# Design review: a nanobody against tomato ribonuclease LX

The surface covered on the target, intracellular ribonuclease LX (RNALX) of Solanum lycopersicum, combined helices, strands and loops, with tryptophans and histidines lying among charged side chains. Every structure here was computed, and each change in binding was a prediction rather than a measurement.

Target sequence: SQDFDFFYFVQQWPASYCDTRRSCCYPTTGKPDEDFSIHGLWPNYKDGKWPQNCDRESSLDESEFSDLISTMEKNWPSLACPSSDGLKFWSHEWLKHGTCSALNQHAYFQTALDFKTKSNLLQNLNNAGIKPRNGDYYGVESIKKAIEKGVGHTPFIECNVDSQGNHQLYQVYLCVDSSASKFIDCPIFPHGGKCGSKIEFPSFSTNDDHDEF

Starting nanobody, numbered sequentially along the chain: DVQLVESGGGLVQPGGSLRLSCVASGFTFSSYAMGWVRQAPGKGLEWVSDISSGGSTGYADSVKGRFAISRDNAKNTLYLQMNRLKPEDTAVYYCAKEYDSSGWYYPDAFDVAGQGTQVTVSS

In silico complex, binder last:
Amino acid sequence: SQDFDFFYFVQQWPASYCDTRRSCCYPTTGKPDEDFSIHGLWPNYKDGKWPQNCDRESSLDESEFSDLISTMEKNWPSLACPSSDGLKFWSHEWLKHGTCSALNQHAYFQTALDFKTKSNLLQNLNNAGIKPRNGDYYGVESIKKAIEKGVGHTPFIECNVDSQGNHQLYQVYLCVDSSASKFIDCPIFPHGGKCGSKIEFPSFSTNDDHDEF
Amino acid sequence: DVQLVESGGGLVQPGGSLRLSCVASGFTFSSYAMGWVRQAPGKGLEWVSDISSGGSTGYADSVKGRFAISRDNAKNTLYLQMNRLKPEDTAVYYCAKEYDSSGWYYPDAFDVAGQGTQVTVSS
């Protein structure tokens, strides 16, 4: 039986992960696409608390989701240093969050992949004229409205700060019902990560062409 | 390997103060956001506070104005000063580290690696 109220479904913008002072490393499968990538699918309680590590002995078993690996490498890359495949990241997400989801490993990863497709974040932003471009700034409320128009539910927008001190779009949170079947209005919003009124949406393509050695 | 060692908990009367410490090793402490989470008996984990690598802080509404997070990068130590403690603050307090692959965010993405330190506020 489940003992949580909803999921946060969290996606991150790779360019914003990588342009901070800490930088990043591309996975061994190569530079990620210029698109949002999955961070995780996180059981939560509506009082702002959360469960984690609900079965410490449930190790990631690659054979349970082998058919999904190629898709996960594209859509759920690790940007941690040193460069590696995604297995360590997926193991972390499974052990911490997936074991609390009432889903088996295959269903857990498949569900997150399906919600990335359903959210269609990059296209929803593009439909509103919001495109990744260095030096361009967008209203945070405009970003929220563009996503809400496509998904039907208001997102939470988390920002981080690039190496030059500029606030930028980093992560997008949507809420999913406890049966993992549909997006819902968030029972509560996350705290912190405040954006200010206008933020950058940095490009990933042009800068990366100049980083080759 | 990442190690986080919490200390400074104890039994205190309502209105009292405690200072928690967390000594970190196994990673470059100054490069990561750090935070405190707590777990009351029979409850889920609750975010308390965090501090970015650059020193920016955040607090849960339930502790804002009473708790102060700080870090000493030279000593690889995270602190939580807890003032005007209430029975509702009774919990095991865990030090948490930002997870590498997910980057900085809220406590859901933070790793809890230590044993925690018990804080009991009893009237």

At the start, the binder's framework residues Val37, Leu45 and Trp47 lay against target Trp50. Its long third binding loop, CDR3, reached target Arg22, the helix bearing His92 and Lys96, and the loop around His191. Each step was made on the incumbent, the best design so far, and judged against it.

## The target's His92 helix and outlying binder positions

Step 1 changed binder Tyr99 to Phe and Val112 to Ile, and was predicted to improve binding. Without its hydroxyl, the ring still rested on target Phe89 and His92, while position 112 still only grazed target Gln52. Binder Pro107 gained a backbone hydrogen bond to target Lys96. Both replacements were kept, though neither could be credited alone.

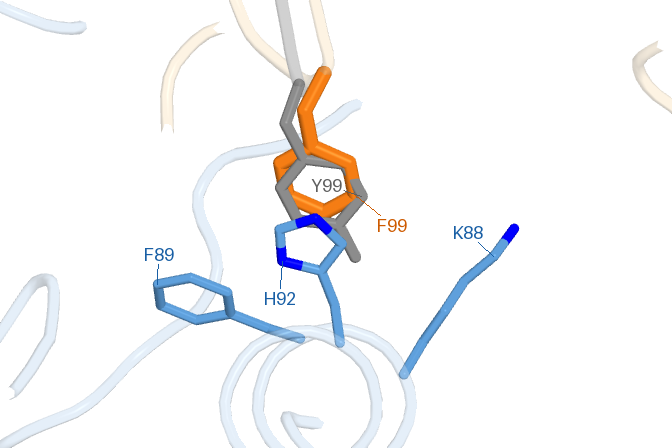
Binder Tyr99 to Phe, with the old side chain gray, the new one orange, and target Lys88, Phe89 and His92 blue. Only one of the repeated predictions is pictured each time, with dashes for its possible hydrogen bonds; the description keeps to bonds found in a majority of the models.

Step 2, binder Phe99 to Trp, was superior by the score and became the incumbent. The larger ring stayed on target His92 but left Phe89, and binder Asp111 lost its packing against that histidine. A new backbone hydrogen bond from binder Ser101 to target Arg22 suggested an indirect benefit.

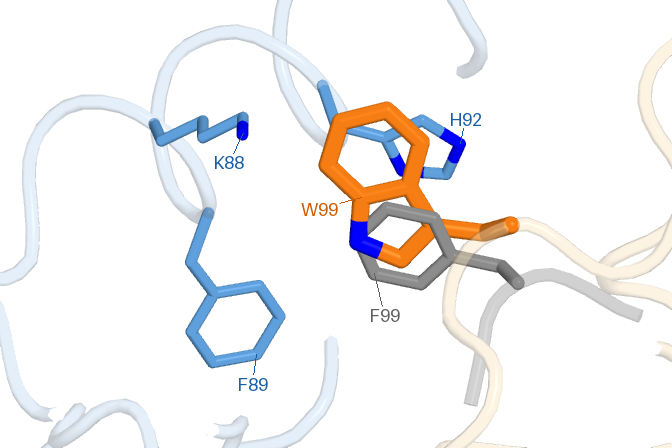
Binder Phe99 to Trp beside target Lys88, Phe89 and His92.

In step 3, binder Trp99 to Tyr and Ala109 to Ser left predicted binding about level, so neither was kept. Position 99 still met target His92, and position 109 still brushed target Lys96. Binder Ser101 switched its hydrogen bonding from target Arg22 to Tyr17, possibly an even exchange.

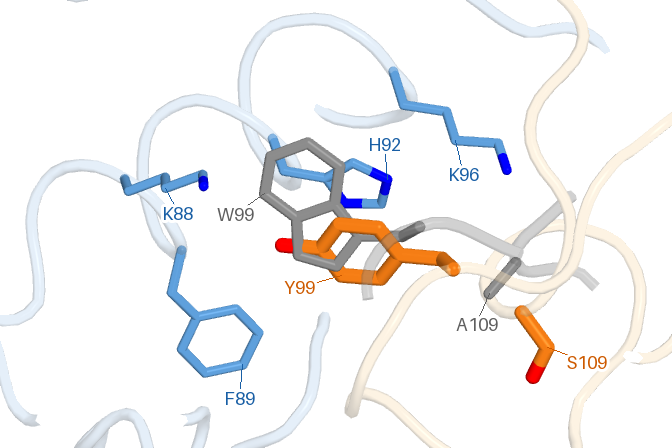
Binder Trp99 to Tyr and Ala109 to Ser near target Phe89, His92 and Lys96.

Step 4 paired binder Asp50 to Tyr with Trp99 to Tyr and was predicted to be harmless, leaving the incumbent in place. Neither residue at binder position 50 held a steady target contact, and tyrosine preserved the packing on target His92.

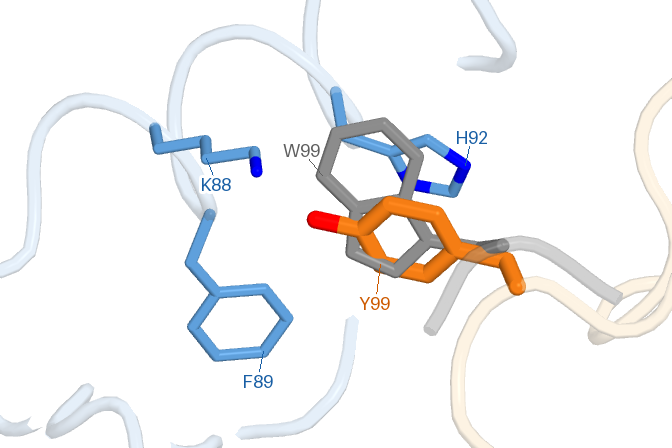
Binder Trp99 to Tyr with target Lys88, Phe89 and His92.

Binder Ser56 to Tyr and Trp99 to Tyr, in step 5, roughly tied by the score and were set aside. Position 56 remained off the interface, and position 99 on target His92. New hydrogen bonds to target Tyr17 and His39 may have been offset by lost packing on target His191.

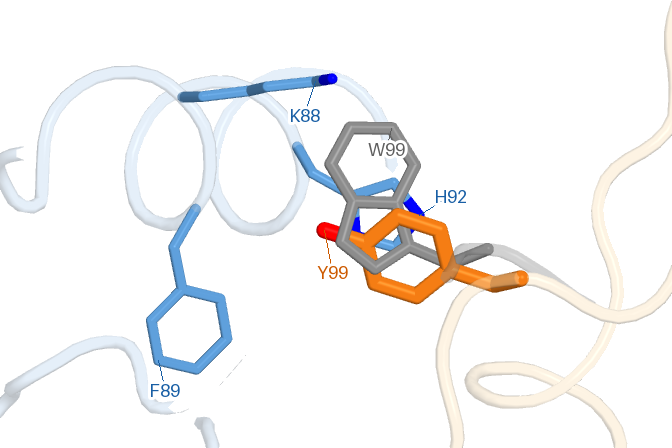
Target Lys88, Phe89 and His92 around binder Trp99 to Tyr.

Step 6, binder Trp99 to Tyr and Trp104 to Tyr, was about as likely to bind, by the model, and was not adopted. Tyr99 added a hydrogen bond to target His92, while the previously unengaged position 104 skimmed target Glu158. Across these pairs, tyrosine appeared a workable substitute for tryptophan at position 99.

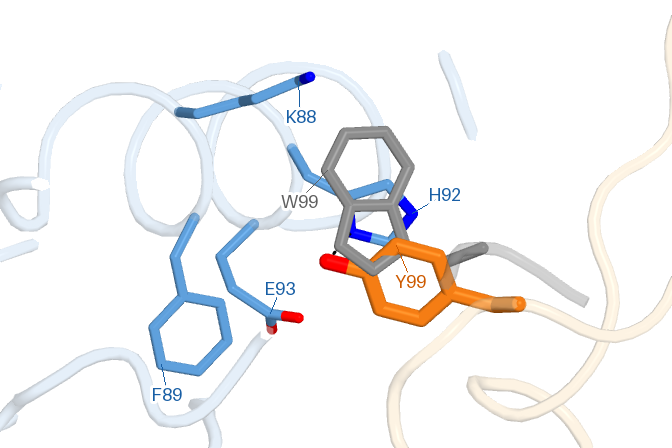
Binder Trp99 to Tyr alongside target Phe89, His92 and Glu93.

## The target's strands around Trp42 and Glu158

Step 7 replaced binder Tyr105 with Trp, with little predicted effect, and the incumbent stood. The tyrosine had packed against target Trp42; the broader indole also reached target Tyr8, Tyr173 and Pro190. The contacts did not explain why this coverage brought no gain.

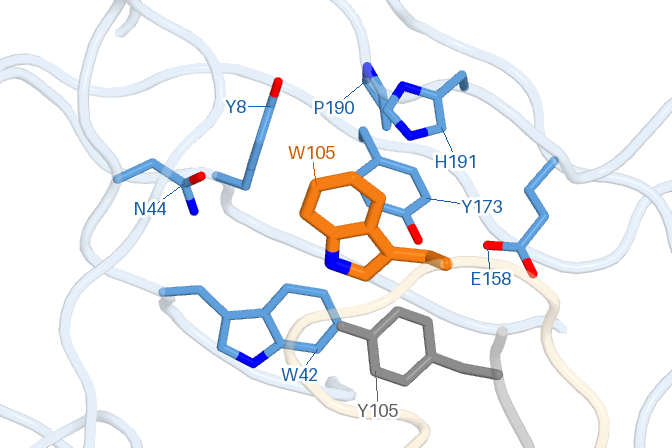
Binder Tyr105 to Trp near target Tyr8, Trp42, Tyr173 and Pro190, with the old binder laid onto the new pose.

Step 8 combined binder Trp99 to Tyr, Asp100 to Tyr, Ser101 to Asp, Gly103 to Ser and Trp104 to Gly. The result was more likely to bind, by the model, and all were carried forward. Where Asp100 had made only glancing contact, Tyr100 lay against target Tyr17 and His39 and hydrogen-bonded to Gln12, a site suited to a ring with a polar tip. Binder Ser103 met target Asn160, and the Gly104 backbone bonded to target Glu158, although position 101 lost its bond to target Arg22. No replacement's contribution was isolated.

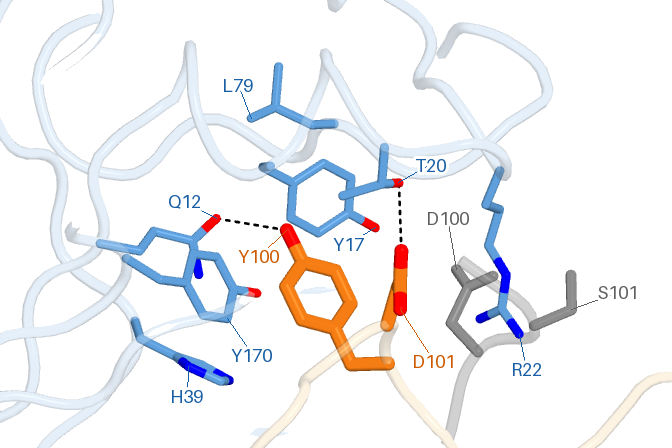
Binder Asp100 to Tyr and Ser101 to Asp among target Gln12, Tyr17, Arg22 and His39.

In step 9, binder Lys64 to Glu, Gly104 to Tyr and Tyr105 to Trp were together predicted to be helpful, giving a new incumbent. Position 104 traded its backbone bond for packing on target Glu158 and His191, and position 105 went from grazing target His191 to resting on Trp50. Added aromatic packing was a plausible cause, though position 64, which made no steady contact, also changed the overall charge.

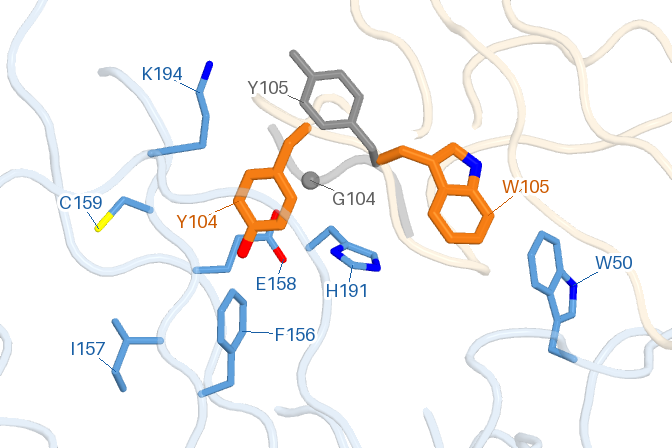
Binder Gly104 to Tyr and Tyr105 to Trp by target Trp50, Glu158 and His191.

## Charged contacts at target Arg22 and Lys96

Step 10 introduced binder Glu98 to Asp, Tyr106 to Ser, Asp108 to Lys and Phe110 to Glu. It was predicted to impair binding severely and was discarded. The binder could not be placed reliably, so only the old contacts offered clues. Glu98 had formed a salt bridge with target Arg22, and Asp108 had engaged target His39, His97 and Lys96. Shortening one acid and reversing the other's charge could have disrupted both sites.

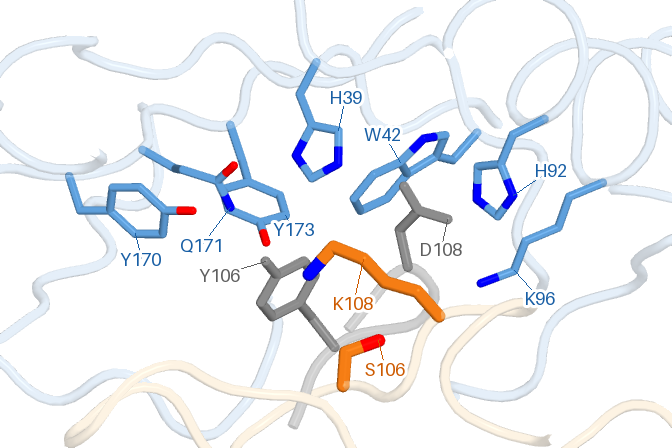
Binder Asp108 to Lys and Tyr106 to Ser near target His39, Trp42 and Lys96.

Step 11, binder Asp101 to Glu, Pro107 to Val and Asp111 to Tyr, was far inferior by the score and was dropped. Glu101 added bonds to target Thr20 and Tyr170, and position 107 moved from target Trp50 to Trp42. Tyr111, however, lost the aspartate's hydrogen bond to target His92 and salt bridge with Lys96. That loss, or the removal of proline's backbone constraint, may have outweighed the gains.

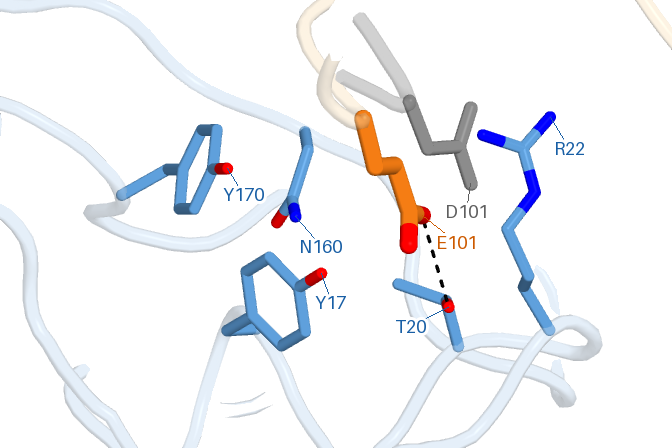
Binder Asp101 to Glu beside target Thr20, Arg22 and Tyr170.

## CDR3 across target Tyr170, Glu158 and Trp42

Step 12 made binder Ser31 to Glu, Asp50 to Tyr, Asp101 to Gly and Tyr106 to Thr. Predicted binding improved, and the set was retained. Position 31 lost its backbone bond to target Arg22, and position 50 stayed out of contact. Gly101 left that arginine for a backbone bond to target Tyr170, while Thr106 kept only target Trp42 of the tyrosine's partners. The smaller residues perhaps let the loop resettle, since binder Ser103 now bonded to target Glu158 and binder Trp105 reached target His191 and Gly192.

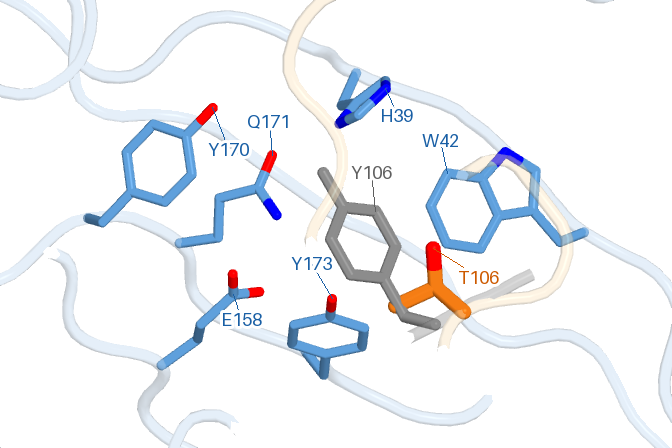
Binder Tyr106 to Thr with target His39, Trp42, Glu158 and Gln171.

Binder Gly101 to Asp and Ser103 to Gly, in step 13, were predicted to be harmful and were not kept. Asp101 returned to target Arg22 and gave up the backbone bond to Tyr170, while removing the serine hydroxyl ended the bond to target Glu158. Either loss could have mattered.

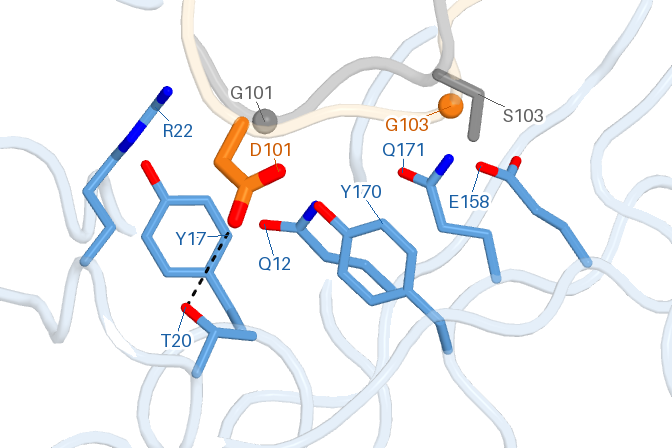
Binder Gly101 to Asp and Ser103 to Gly near target Arg22, Glu158 and Tyr170.

Step 14, binder Ser103 to Gly and Thr106 to Ser, was about equal by the score, so the incumbent remained. Position 103 again lost target Glu158, while Ser106 stayed on target Trp42. Binder Tyr104 may have compensated by packing against target Glu158 and Tyr170 and bonding to the Cys159 backbone.

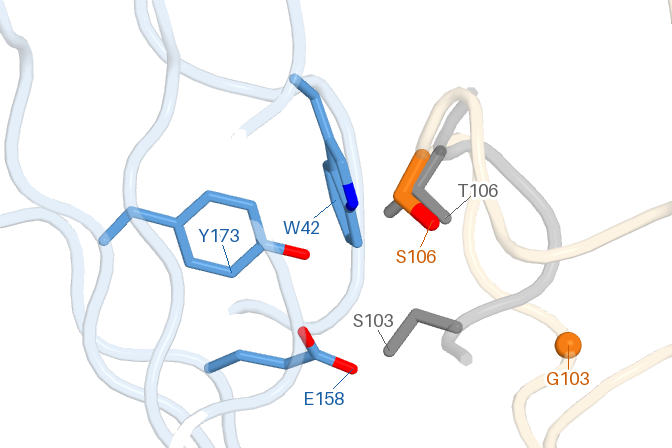
Binder Thr106 to Ser and Ser103 to Gly by target Trp42, Glu158 and Tyr173.

In step 15, binder Gly101 to Ser and Ser103 to Gly were predicted to be neutral and were left behind. The pose shifted: these positions lost their bonds to target Tyr170 and Glu158, but binder Gly103 bonded backbone to backbone with target Gly193, and binder Ser102 took up target Glu158. This tolerance of Gly103 pointed tentatively to Asp101 as the liability in step 13.

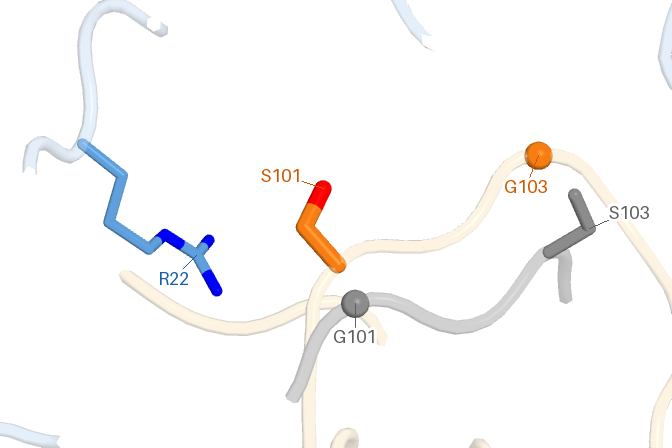
Binder Ser103 to Gly and Gly101 to Ser with target Arg22, the old binder overlaid on the new pose.

Step 16 changed binder Glu98 to Trp, Trp105 to His and Asp108 to His. The design was much less likely to bind, by the model, and was rejected. In a shifted pose, position 98 lost its salt bridge to target Arg22, and His105 retained little of the tryptophan's packing. His108 bonded to target Asn44 instead of His39 and His97. As in the other large setbacks, acidic contacts had been altered, although never in isolation.

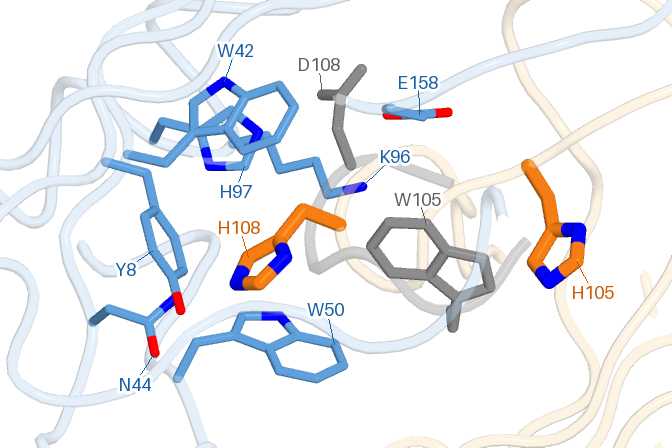
Binder Asp108 to His and Trp105 to His among target Trp42, Asn44, His97 and Glu158.

## The whole interface

The best design came from step 12 and built on steps 1, 2, 8 and 9, with position 99 back at tyrosine. It was far superior to the start by the score, and its interface was confidently predicted.

Final sequence: DVQLVESGGGLVQPGGSLRLSCVASGFTFSEYAMGWVRQAPGKGLEWVSYISSGGSTGYADSVEGRFAISRDNAKNTLYLQMNRLKPEDTAVYYCAKEYYGSSYWTPDAFDIAGQGTQVTVSS

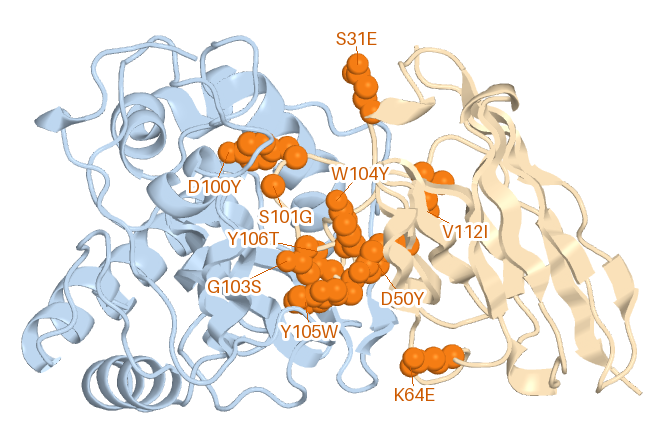
The final complex, with the target pale blue, the binder pale orange and side chains that differ from the start as orange spheres.

The predictions favored a binder that kept hydrophobic Val37, Leu45 and Trp47 on target Trp50, though these were never varied. Aromatic rings suited binder position 99 against target His92, position 100 against target Tyr17 and Phe89, and position 105 along the target's His191 loop. Small residues fitted the final loop: glycine or serine at 101 and 103, and threonine or serine at 106, with some contact maintained to target Glu158.

They also favored keeping binder Glu98 facing target Arg22, Asp108 at target His39 and His97, and Asp111 at target His92 and Lys96, along with binder Pro107. The replacements to avoid, on evidence from combinations only, were those that shortened, reversed or removed these acids, or that returned aspartate to position 101 in the final loop.